# Minibinder variants against the UmuC domain of DNA polymerase kappa

The target was the UmuC domain of DNA polymerase kappa from Schizosaccharomyces pombe.

Target sequence: IVHVDCDAFYASIEELKNPKLKSLPMAVGKSVLCTANYVARKFGVRSAMPEFIARKICPDLVVIPLNLSEYAIKSKEIQNVLAQYDSNLCPASIDEFYMNLTSHLRLQELAFTVENITMVVEKIRKQVHEETGVTVSCGIAANKLLAKIASNKRKPNNQFFIPFDEIGISKFMNDLPVREVSGIG

Starting binder: MHRLLRMILEYYKRFGVDIDVEDLYRAVMAKGHNLTARQVYEAAMDYARRKGNKEGAYVVKFMYIQYLEEQ

Structure prediction before any mutation:
Amino acid sequence: IVHVDCDAFYASIEELKNPKLKSLPMAVGKSVLCTANYVARKFGVRSAMPEFIARKICPDLVVIPLNLSEYAIKSKEIQNVLAQYDSNLCPASIDEFYMNLTSHLRLQELAFTVENITMVVEKIRKQVHEETGVTVSCGIAANKLLAKIASNKRKPNNQFFIPFDEIGISKFMNDLPVREVSGIG
Amino acid sequence: MHRLLRMILEYYKRFGVDIDVEDLYRAVMAKGHNLTARQVYEAAMDYARRKGNKEGAYVVKFMYIQYLEEQ
């Protein structure tokens, strides 16, 4: 299972529309912020933060209103790329997807190895970036829960593989801070 | 004092939210002893909404999210 998570999705789309925003602290939302770009995050601006607080800690913050219709269009563009690798792609939300590479590897006559799976996921991330302009982070694991945890390990624009065997899973889970088990509950 | 309640009260003071922090404390504590984080959240949210204080309500929600991420 591969979990695909779009990096700072709303903010990255607004940066595509106006590249000058990449160098400015910017967040998408209104009274409560949905997403902040990385410049804004350096000031401590975070998702779910009330706008009045964000403006006090980051006075030059640019706040852009949500445009969900444009974000849905970009989400569909990403889905069209991912569907080339799994026709049964599972959208979890506008910016998160689950996919299974088993059929793709079989059709490409590639063995189920760490090397081949990693190579295909890298190809997917590169293709999404090239065709849509936004980046994604991917987690690779035996199930959806572990894959979602893995996708958060090396954000942004990166991937992380949790070995499928019991020993590798146990080692990964033992090294994981408790709060990173976000898929439980 | 419950950690989530302390987080809310400290944020209200730091960012100048127009809510009487002592009155909020009393209203939450009136709900009982040994409250869960969810019970604290619900009581504080109810208080902010009854006072018509949107900024106060936003802070309660933001602090609850931060609290859950730290668990």
């Amino acid at each position: 299972i591969v979990h695909v998570d779009c990096d700072a999705f709303y903010a990255s789309i607004e940066e595509l529309k106006n590249p000058k925003l990449k160098s400015l602290p910017m967040a998408v939302g209104k009274s409560v912020l949905c997403t902040a770009n990385y410049v804004a995050r350096k000031f401590g601006v975070r998702s779910a933060m009330p706008e009045f607080i964000a403006r006090k800690i980051c006075p030059d913050l640019v706040v852009i209103p949500l445009n969900l219709s444009e974000y849905a269009i970009k989400s569909k563009e990403i889905q069209n790329v991912l569907a080339q690798y799994d026709s049964n792609l599972c959208p979890a939300s506008i910016d998160e997807f689950y996919m299974n590479l088993t059929s793709h590897l079989r059709l490409q006559e590639l063995a189920f190895t760490v090397e081949n799976i990693t190579m295909v996921v890298e190809k997917i991330r590169k293709q999404v970036h090239e065709e849509t302009g936004v980046t994604v982070s991917c987690g690779i694991a035996a199930n959806k829960l572990l894959a979602k945890i893995a996708s958060n390990k090396r954000k942004p624009n990166n991937q992380f593989f949790i070995p499928f065997d019991e020993i590798g899973i146990s080692k990964f889970m033992n090294d994981l801070p408790v709060r990173e088990v976000s898929g439980i509950g | 004092m419950h950690r989530l309640l302390r987080m809310i009260l400290e944020y209200y003071k730091r960012f100048g939210v127009d809510i009487d922090v002592e009155d909020l404390y009393r209203a939450v504590m009136a709900k009982g002893h040994n409250l869960t984080a969810r019970q604290v959240y619900e009581a504080a949210m109810d208080y902010a909404r009854r006072k018509g204080n949107k900024e106060g309500a936003y802070v309660v929600k933001f602090m609850y999210i931060q609290y859950l991420e730290e668990q």

All structures, and every verdict on whether a mutation helped, hurt or left binding unchanged, came from computation rather than measurement.

## Binder helices 1 and 4

The first variant introduced F15E, Q66E and E69D. Binder F15, in helix 1, had rested against target I53, K56 and I57, with a backbone hydrogen bond to K56. In helix 4, Q66 had no consistent partner and E69 grazed target R179. Predicted affinity was far lower, and the binder could not be placed reliably. Putting a charge against two isoleucines was a likely cause, though F15E was not tested alone.

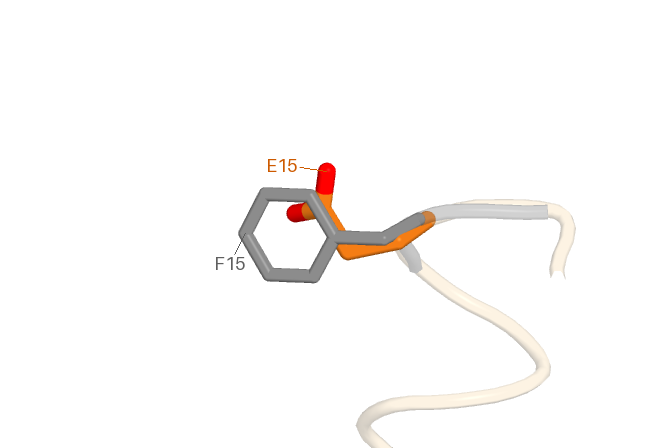
F15E, with the old side chain gray and the new one orange; target residues, blue in close-ups, are too distant to appear here. Here and below, any dashes link polar atoms that lie close in one sampled model; the text follows the consensus of the predictions, so the two can differ.

E55G and Y58T changed helix 4, where E55 had touched target F52 and Y58 had covered target S31, V32 and P50. The modelled interaction became much weaker, so the start remained the running best. No dependable pose emerged. Threonine probably could not span the surface the ring had covered, while glycine removed a side chain and may have loosened the helix.

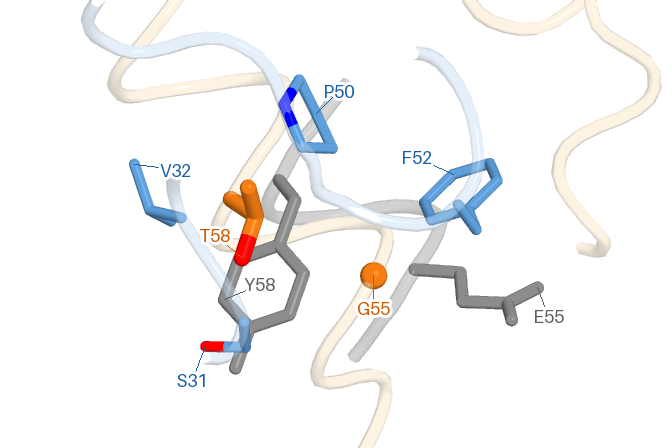
Y58T and E55G beside target S31, V32, P50 and F52.

Next came L9I, F15Y and E55Q. Binder L9 had no regular contact, F15 lay on target I53, K56 and I57, and E55 met target F52. Predicted affinity was higher, and this variant became the running best. Y15 kept the same neighbours and the backbone hydrogen bond, and Q55 still met F52. Tyrosine preserved a ring suited to that largely nonpolar patch, but the unchanged contacts did not explain the gain.

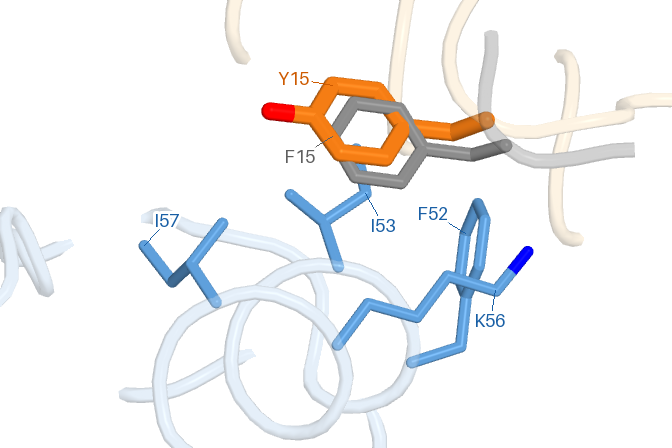
F15Y with target F52, I53, K56 and I57.

Y11E, Y58E and V59S replaced three contacting residues: Y11 had leaned on target I53, Y58 on target S31, V32 and P50, and V59 on target F52. The result was a far weaker modelled interaction, with no trustworthy placement. Two carboxylates and a small hydroxyl were presumably poor partners for these mostly hydrophobic residues, although their separate costs were unknown.

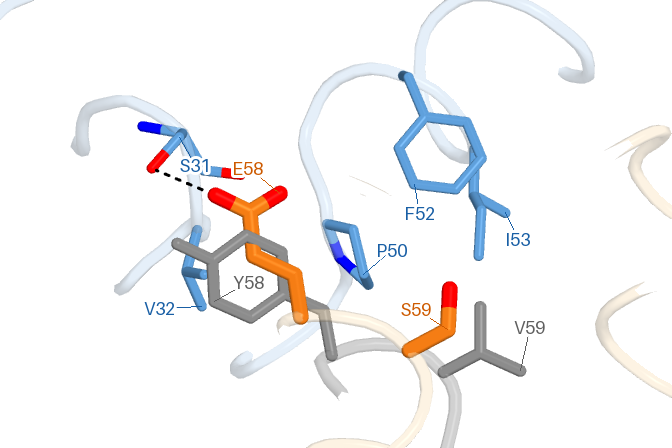
Y58E and V59S with target S31, V32, P50, F52 and I53.

## The target helix from F52 to I57, and the binder's periphery

H33T and N53S in the binder's loops, together with E42R in helix 3, altered residues that had no lasting contact with the target. Predicted affinity stayed about the same, and the mutations were not kept. The replacements did not engage the target either, which probably explained why even a charge reversal was tolerated.

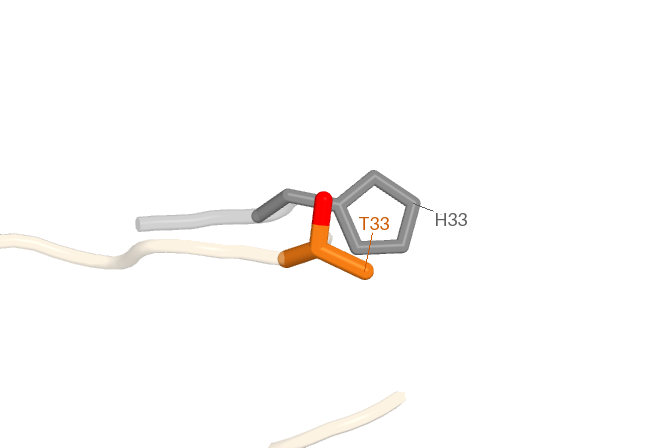
H33T, with no target residue near enough to be drawn.

Q55M was paired with Q71W. Binder Q55 had lain against target F52, while the terminal Q71 had no settled partner. The modelled interaction weakened greatly, and the pose became uncertain. Methionine would ordinarily suit a phenylalanine neighbour, so the cause was unclear; either mutation could have been responsible.

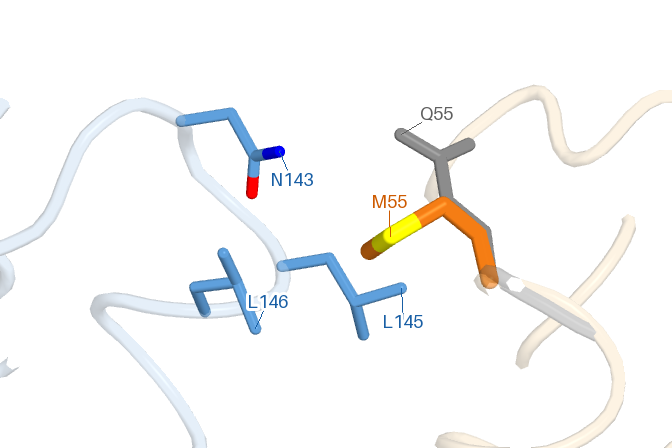
Q55M, with the earlier binder overlaid on the new pose, near target N143, L145 and L146.

Within helix 1, E10D, Y11T and K13R came together. Of the old residues, only Y11 had a steady contact, with target I53. This variant had higher predicted affinity and became the running best. T11 only brushed I53, and neither D10 nor R13 engaged the target. A ring at position 11 therefore appeared dispensable, though the contacts gave no reason for the improvement.

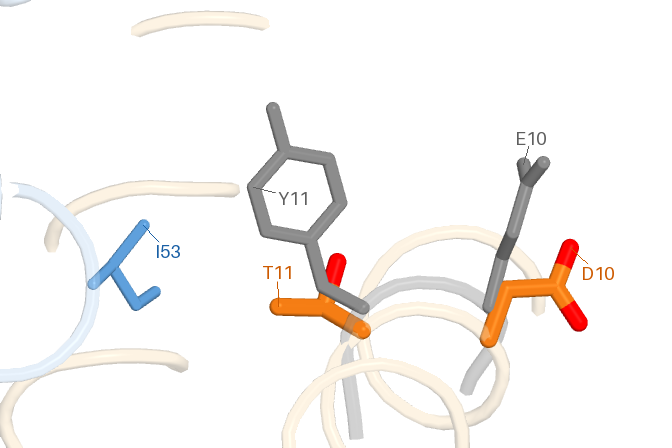
Y11T and E10D with target I53.

Y15V and F62V exchanged two binder rings for valine. Y15 had covered target I53, K56 and I57, and F62 had sat on the target loop at A48, M49 and P50. Predicted affinity fell sharply, leaving no credible pose. A short, branched side chain probably could not reach across these patches, and valine is also less suited to a helix.

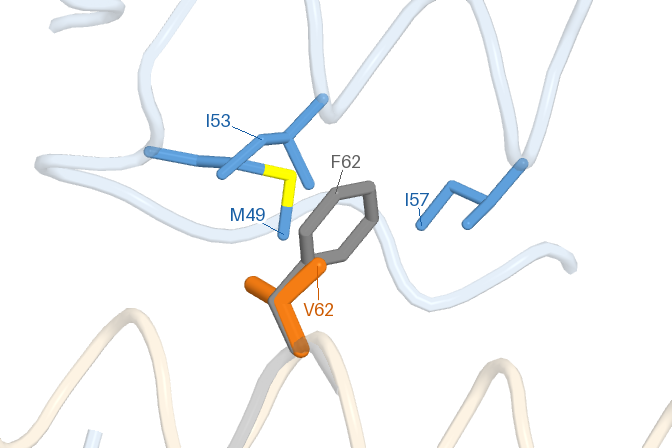
F62V in an overlay with target M49, I53 and I57.

Another variant combined Y15M, Q55F and V59W. Binder Y15 had contacted target I53, K56 and I57, while Q55 and V59 shared target F52. The modelled interaction was much weaker, and its geometry was unreliable. Two large rings one helical turn apart may have crowded F52, and methionine lacked the flat face of Y15.

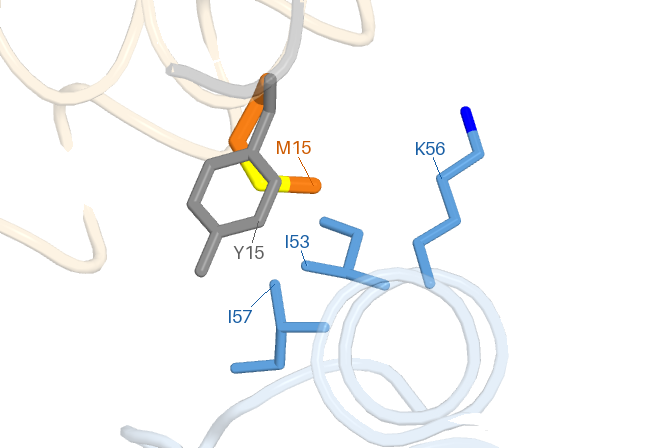
Y15M in an overlay with target I53, K56 and I57.

K31R in helix 2 and H33S in the following loop replaced binder residues without stable target contacts. Predicted affinity was essentially unchanged, and the running best stood. R31 and S33 found no partners either, consistent with this stretch contributing little to the interface.

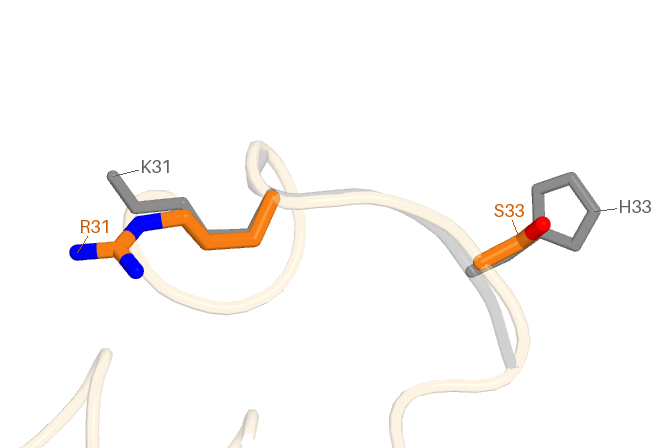
K31R and H33S in an overlay, with no target residue close enough to show.

Q55L and V59P changed the two helix 4 residues that had pressed against target F52. Far lower predicted affinity followed, without a well-defined complex. Proline lacks the backbone NH that a helix needs for hydrogen bonding, so it may have distorted the segment carrying binder Y58 and F62. A cost from leucine could not be excluded.

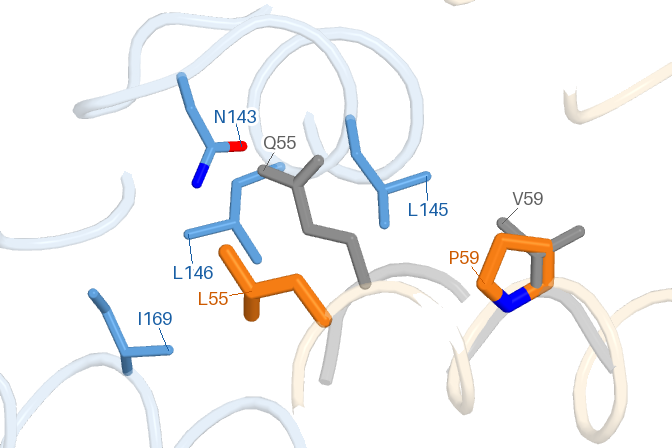
Q55L and V59P, with the earlier binder overlaid on the new pose, near target N143, L145, L146 and I169.

Y15I, V17W and V59M were tried together. Binder Y15 had lain across target I53, K56 and I57, while V17, in a loop, and V59 both touched target F52. The modelled interaction got far weaker, and no placement was convincing. All three replacements were hydrophobic, suggesting that shape mattered: position 15 lost its ring while two compact neighbours of F52 grew.

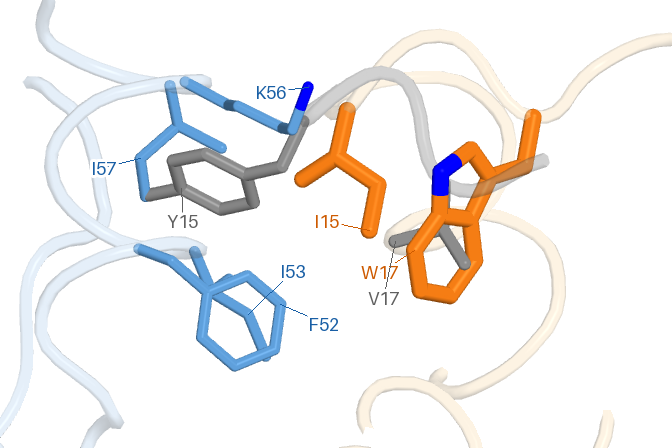
Y15I and V17W in an overlay with target F52, I53, K56 and I57.

E22D and A48V, at binder positions with no regular target contact, accompanied Q55E, where glutamine had met target F52. Predicted affinity was lower. E55 still met F52, and contacts appeared elsewhere: binder R3 with target G183, binder F62 with target R46, and a hydrogen bond between the backbones of binder E70 and target V181. These additions did not explain the decline; one possibility was that D22 or V48 disturbed the binder's own helices.

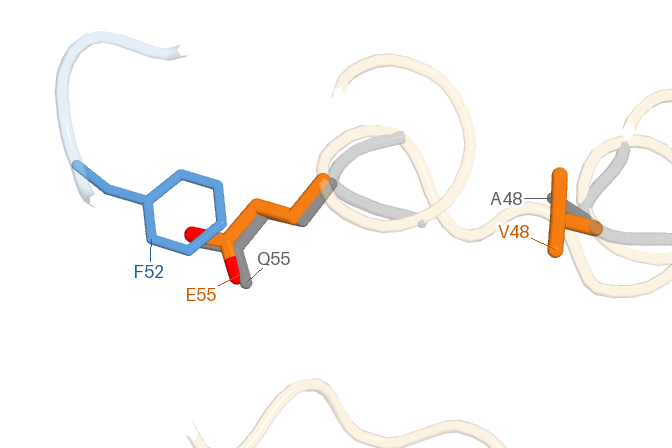
Binder mutations Q55E and A48V in an overlay with target F52.

Y15F and Q55E restored two starting residues, alongside E42R. Binder Y15 had rested on target I53, K56 and I57, Q55 on target F52, and E42 had no consistent partner. The modelled interaction was about as strong as before, so the running best was retained. F15 covered the same patch and made a backbone hydrogen bond to K56, and E55 stayed on F52. The tyrosine hydroxyl thus seemed unnecessary.

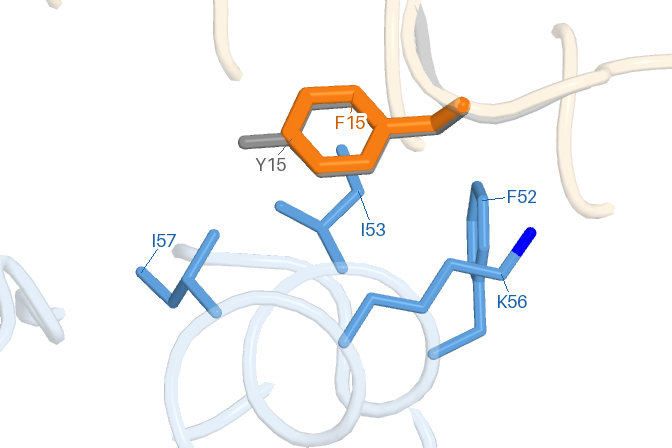
Y15F in an overlay with target F52, I53, K56 and I57.

## Binder helix 4 and the target loops around V32 and R46

T11W, Q55Y and F62W enlarged three binder side chains. T11 had skimmed target I53, Q55 had touched target F52, and F62 had covered target A48, M49 and P50. Predicted affinity dropped steeply, and the binder had no reliable position. The combined bulk may have kept the two helices from seating against the target.

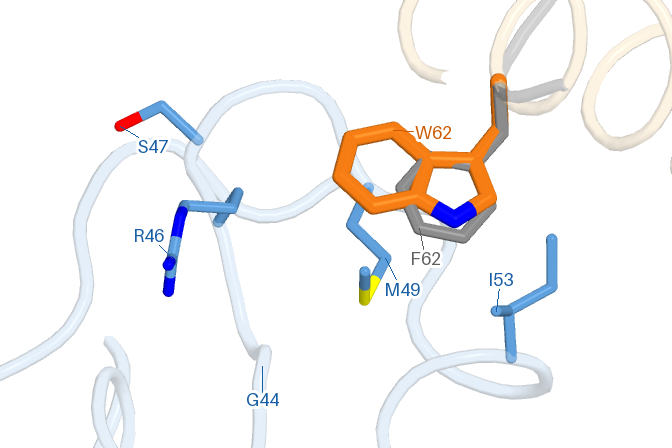
F62W in an overlay with target G44, R46, S47, M49 and I53.

With Y15L and Y58T, the mutations removed the ring on target I53, K56 and I57 and the ring on target S31, V32 and P50. A much weaker modelled interaction resulted, with no clear pose. Leucine kept hydrophobic character and threonine kept a hydroxyl, but the pair probably could not replace two broad aromatic faces.

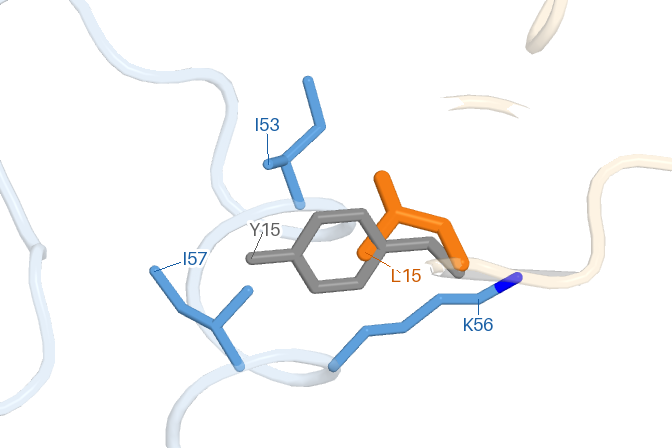
Y15L in an overlay with target I53, K56 and I57.

H33T was then combined with Q55E. Binder H33 had no steady partner, and Q55 had adjoined target F52. Predicted affinity hardly moved, and neither mutation was carried forward. T33 remained unengaged and E55 preserved the F52 contact. Glutamate and glutamine, being similar in shape, seemed nearly interchangeable here, which pointed toward E22D or A48V in the earlier decline.

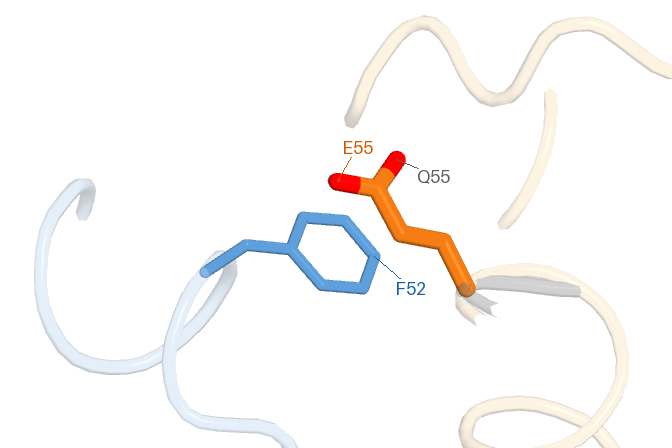
Q55E in an overlay with target F52.

M29R in helix 2 and Q66M in helix 4 replaced binder residues that had made no persistent target contact. The modelled interaction grew stronger, making this the running best. R29 did not engage the target, but M66 lightly touched target R46, and binder F62 now lay against R46 too. Methionine may have helped accommodate the nonpolar stem of that arginine, although its effect was not separated from that of M29R.

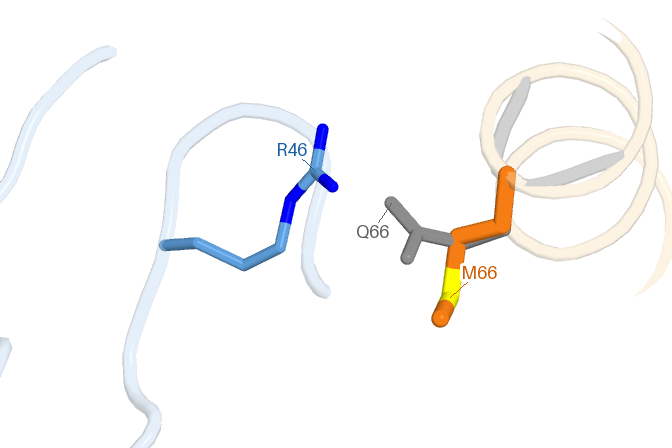
Q66M in an overlay with target R46.

V17Y and Y58Q changed the binder valine that had touched target F52 and the tyrosine that had covered target S31, V32 and P50. Predicted affinity was much lower. Y17 had no stable target contact, whereas Q58 still reached V32 and P50 and formed a hydrogen bond to S31. That bond apparently could not offset the loss of the ring, the F52 contact, or both.

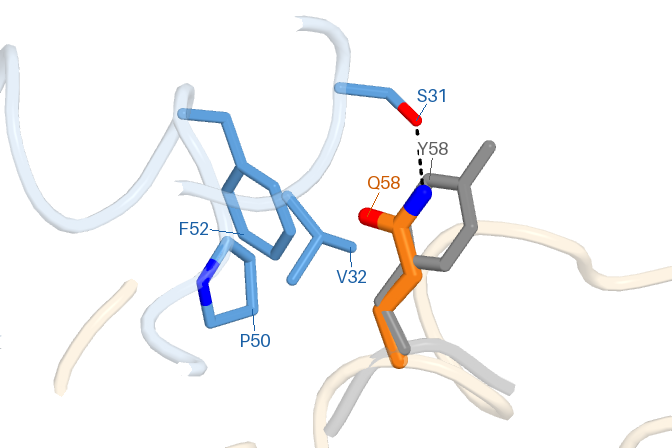
Y58Q with target S31, V32, P50 and F52.

## The whole interface

The best design overall was the variant that added M29R and Q66M to the retained L9I, F15Y, E55Q, E10D, Y11T and K13R. Its predicted affinity was far higher than that of the start. Its interface, modelled with moderate confidence, included a salt bridge between binder E69 and target R46.

Final binder: MHRLLRMIIDTYRRYGVDIDVEDLYRAVRAKGHNLTARQVYEAAMDYARRKGNKQGAYVVKFMYIMYLEEQ

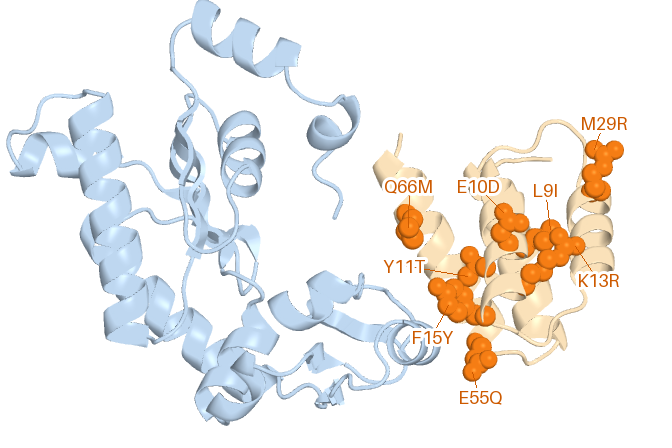
The final complex, with the target pale blue, the binder pale orange and side chains that differ from the start as orange spheres.

The predictions favored three aromatic residues on the binder: tyrosine or phenylalanine at position 15 against target I53 and K56, Y58 over target S31, V32 and P50, and F62 against target R46, A48, M49 and P50. Every variant that removed one of these rings had far lower predicted affinity, although each also carried other mutations.

Around target F52, the predictions favored compact valines at binder positions 17 and 59, with glutamine or glutamate at 55. Near target R46, they favored a design with nonpolar M66 and acidic E69. Binder position 11 needed no ring, and positions 31, 33, 42 and 53 tolerated the polar replacements tried.

The combinations to avoid, on these predictions, were those that put charged or other nonaromatic residues in place of the three rings, added hydrophobic bulk around target F52 or at binder position 62, or introduced glycine or proline into helix 4.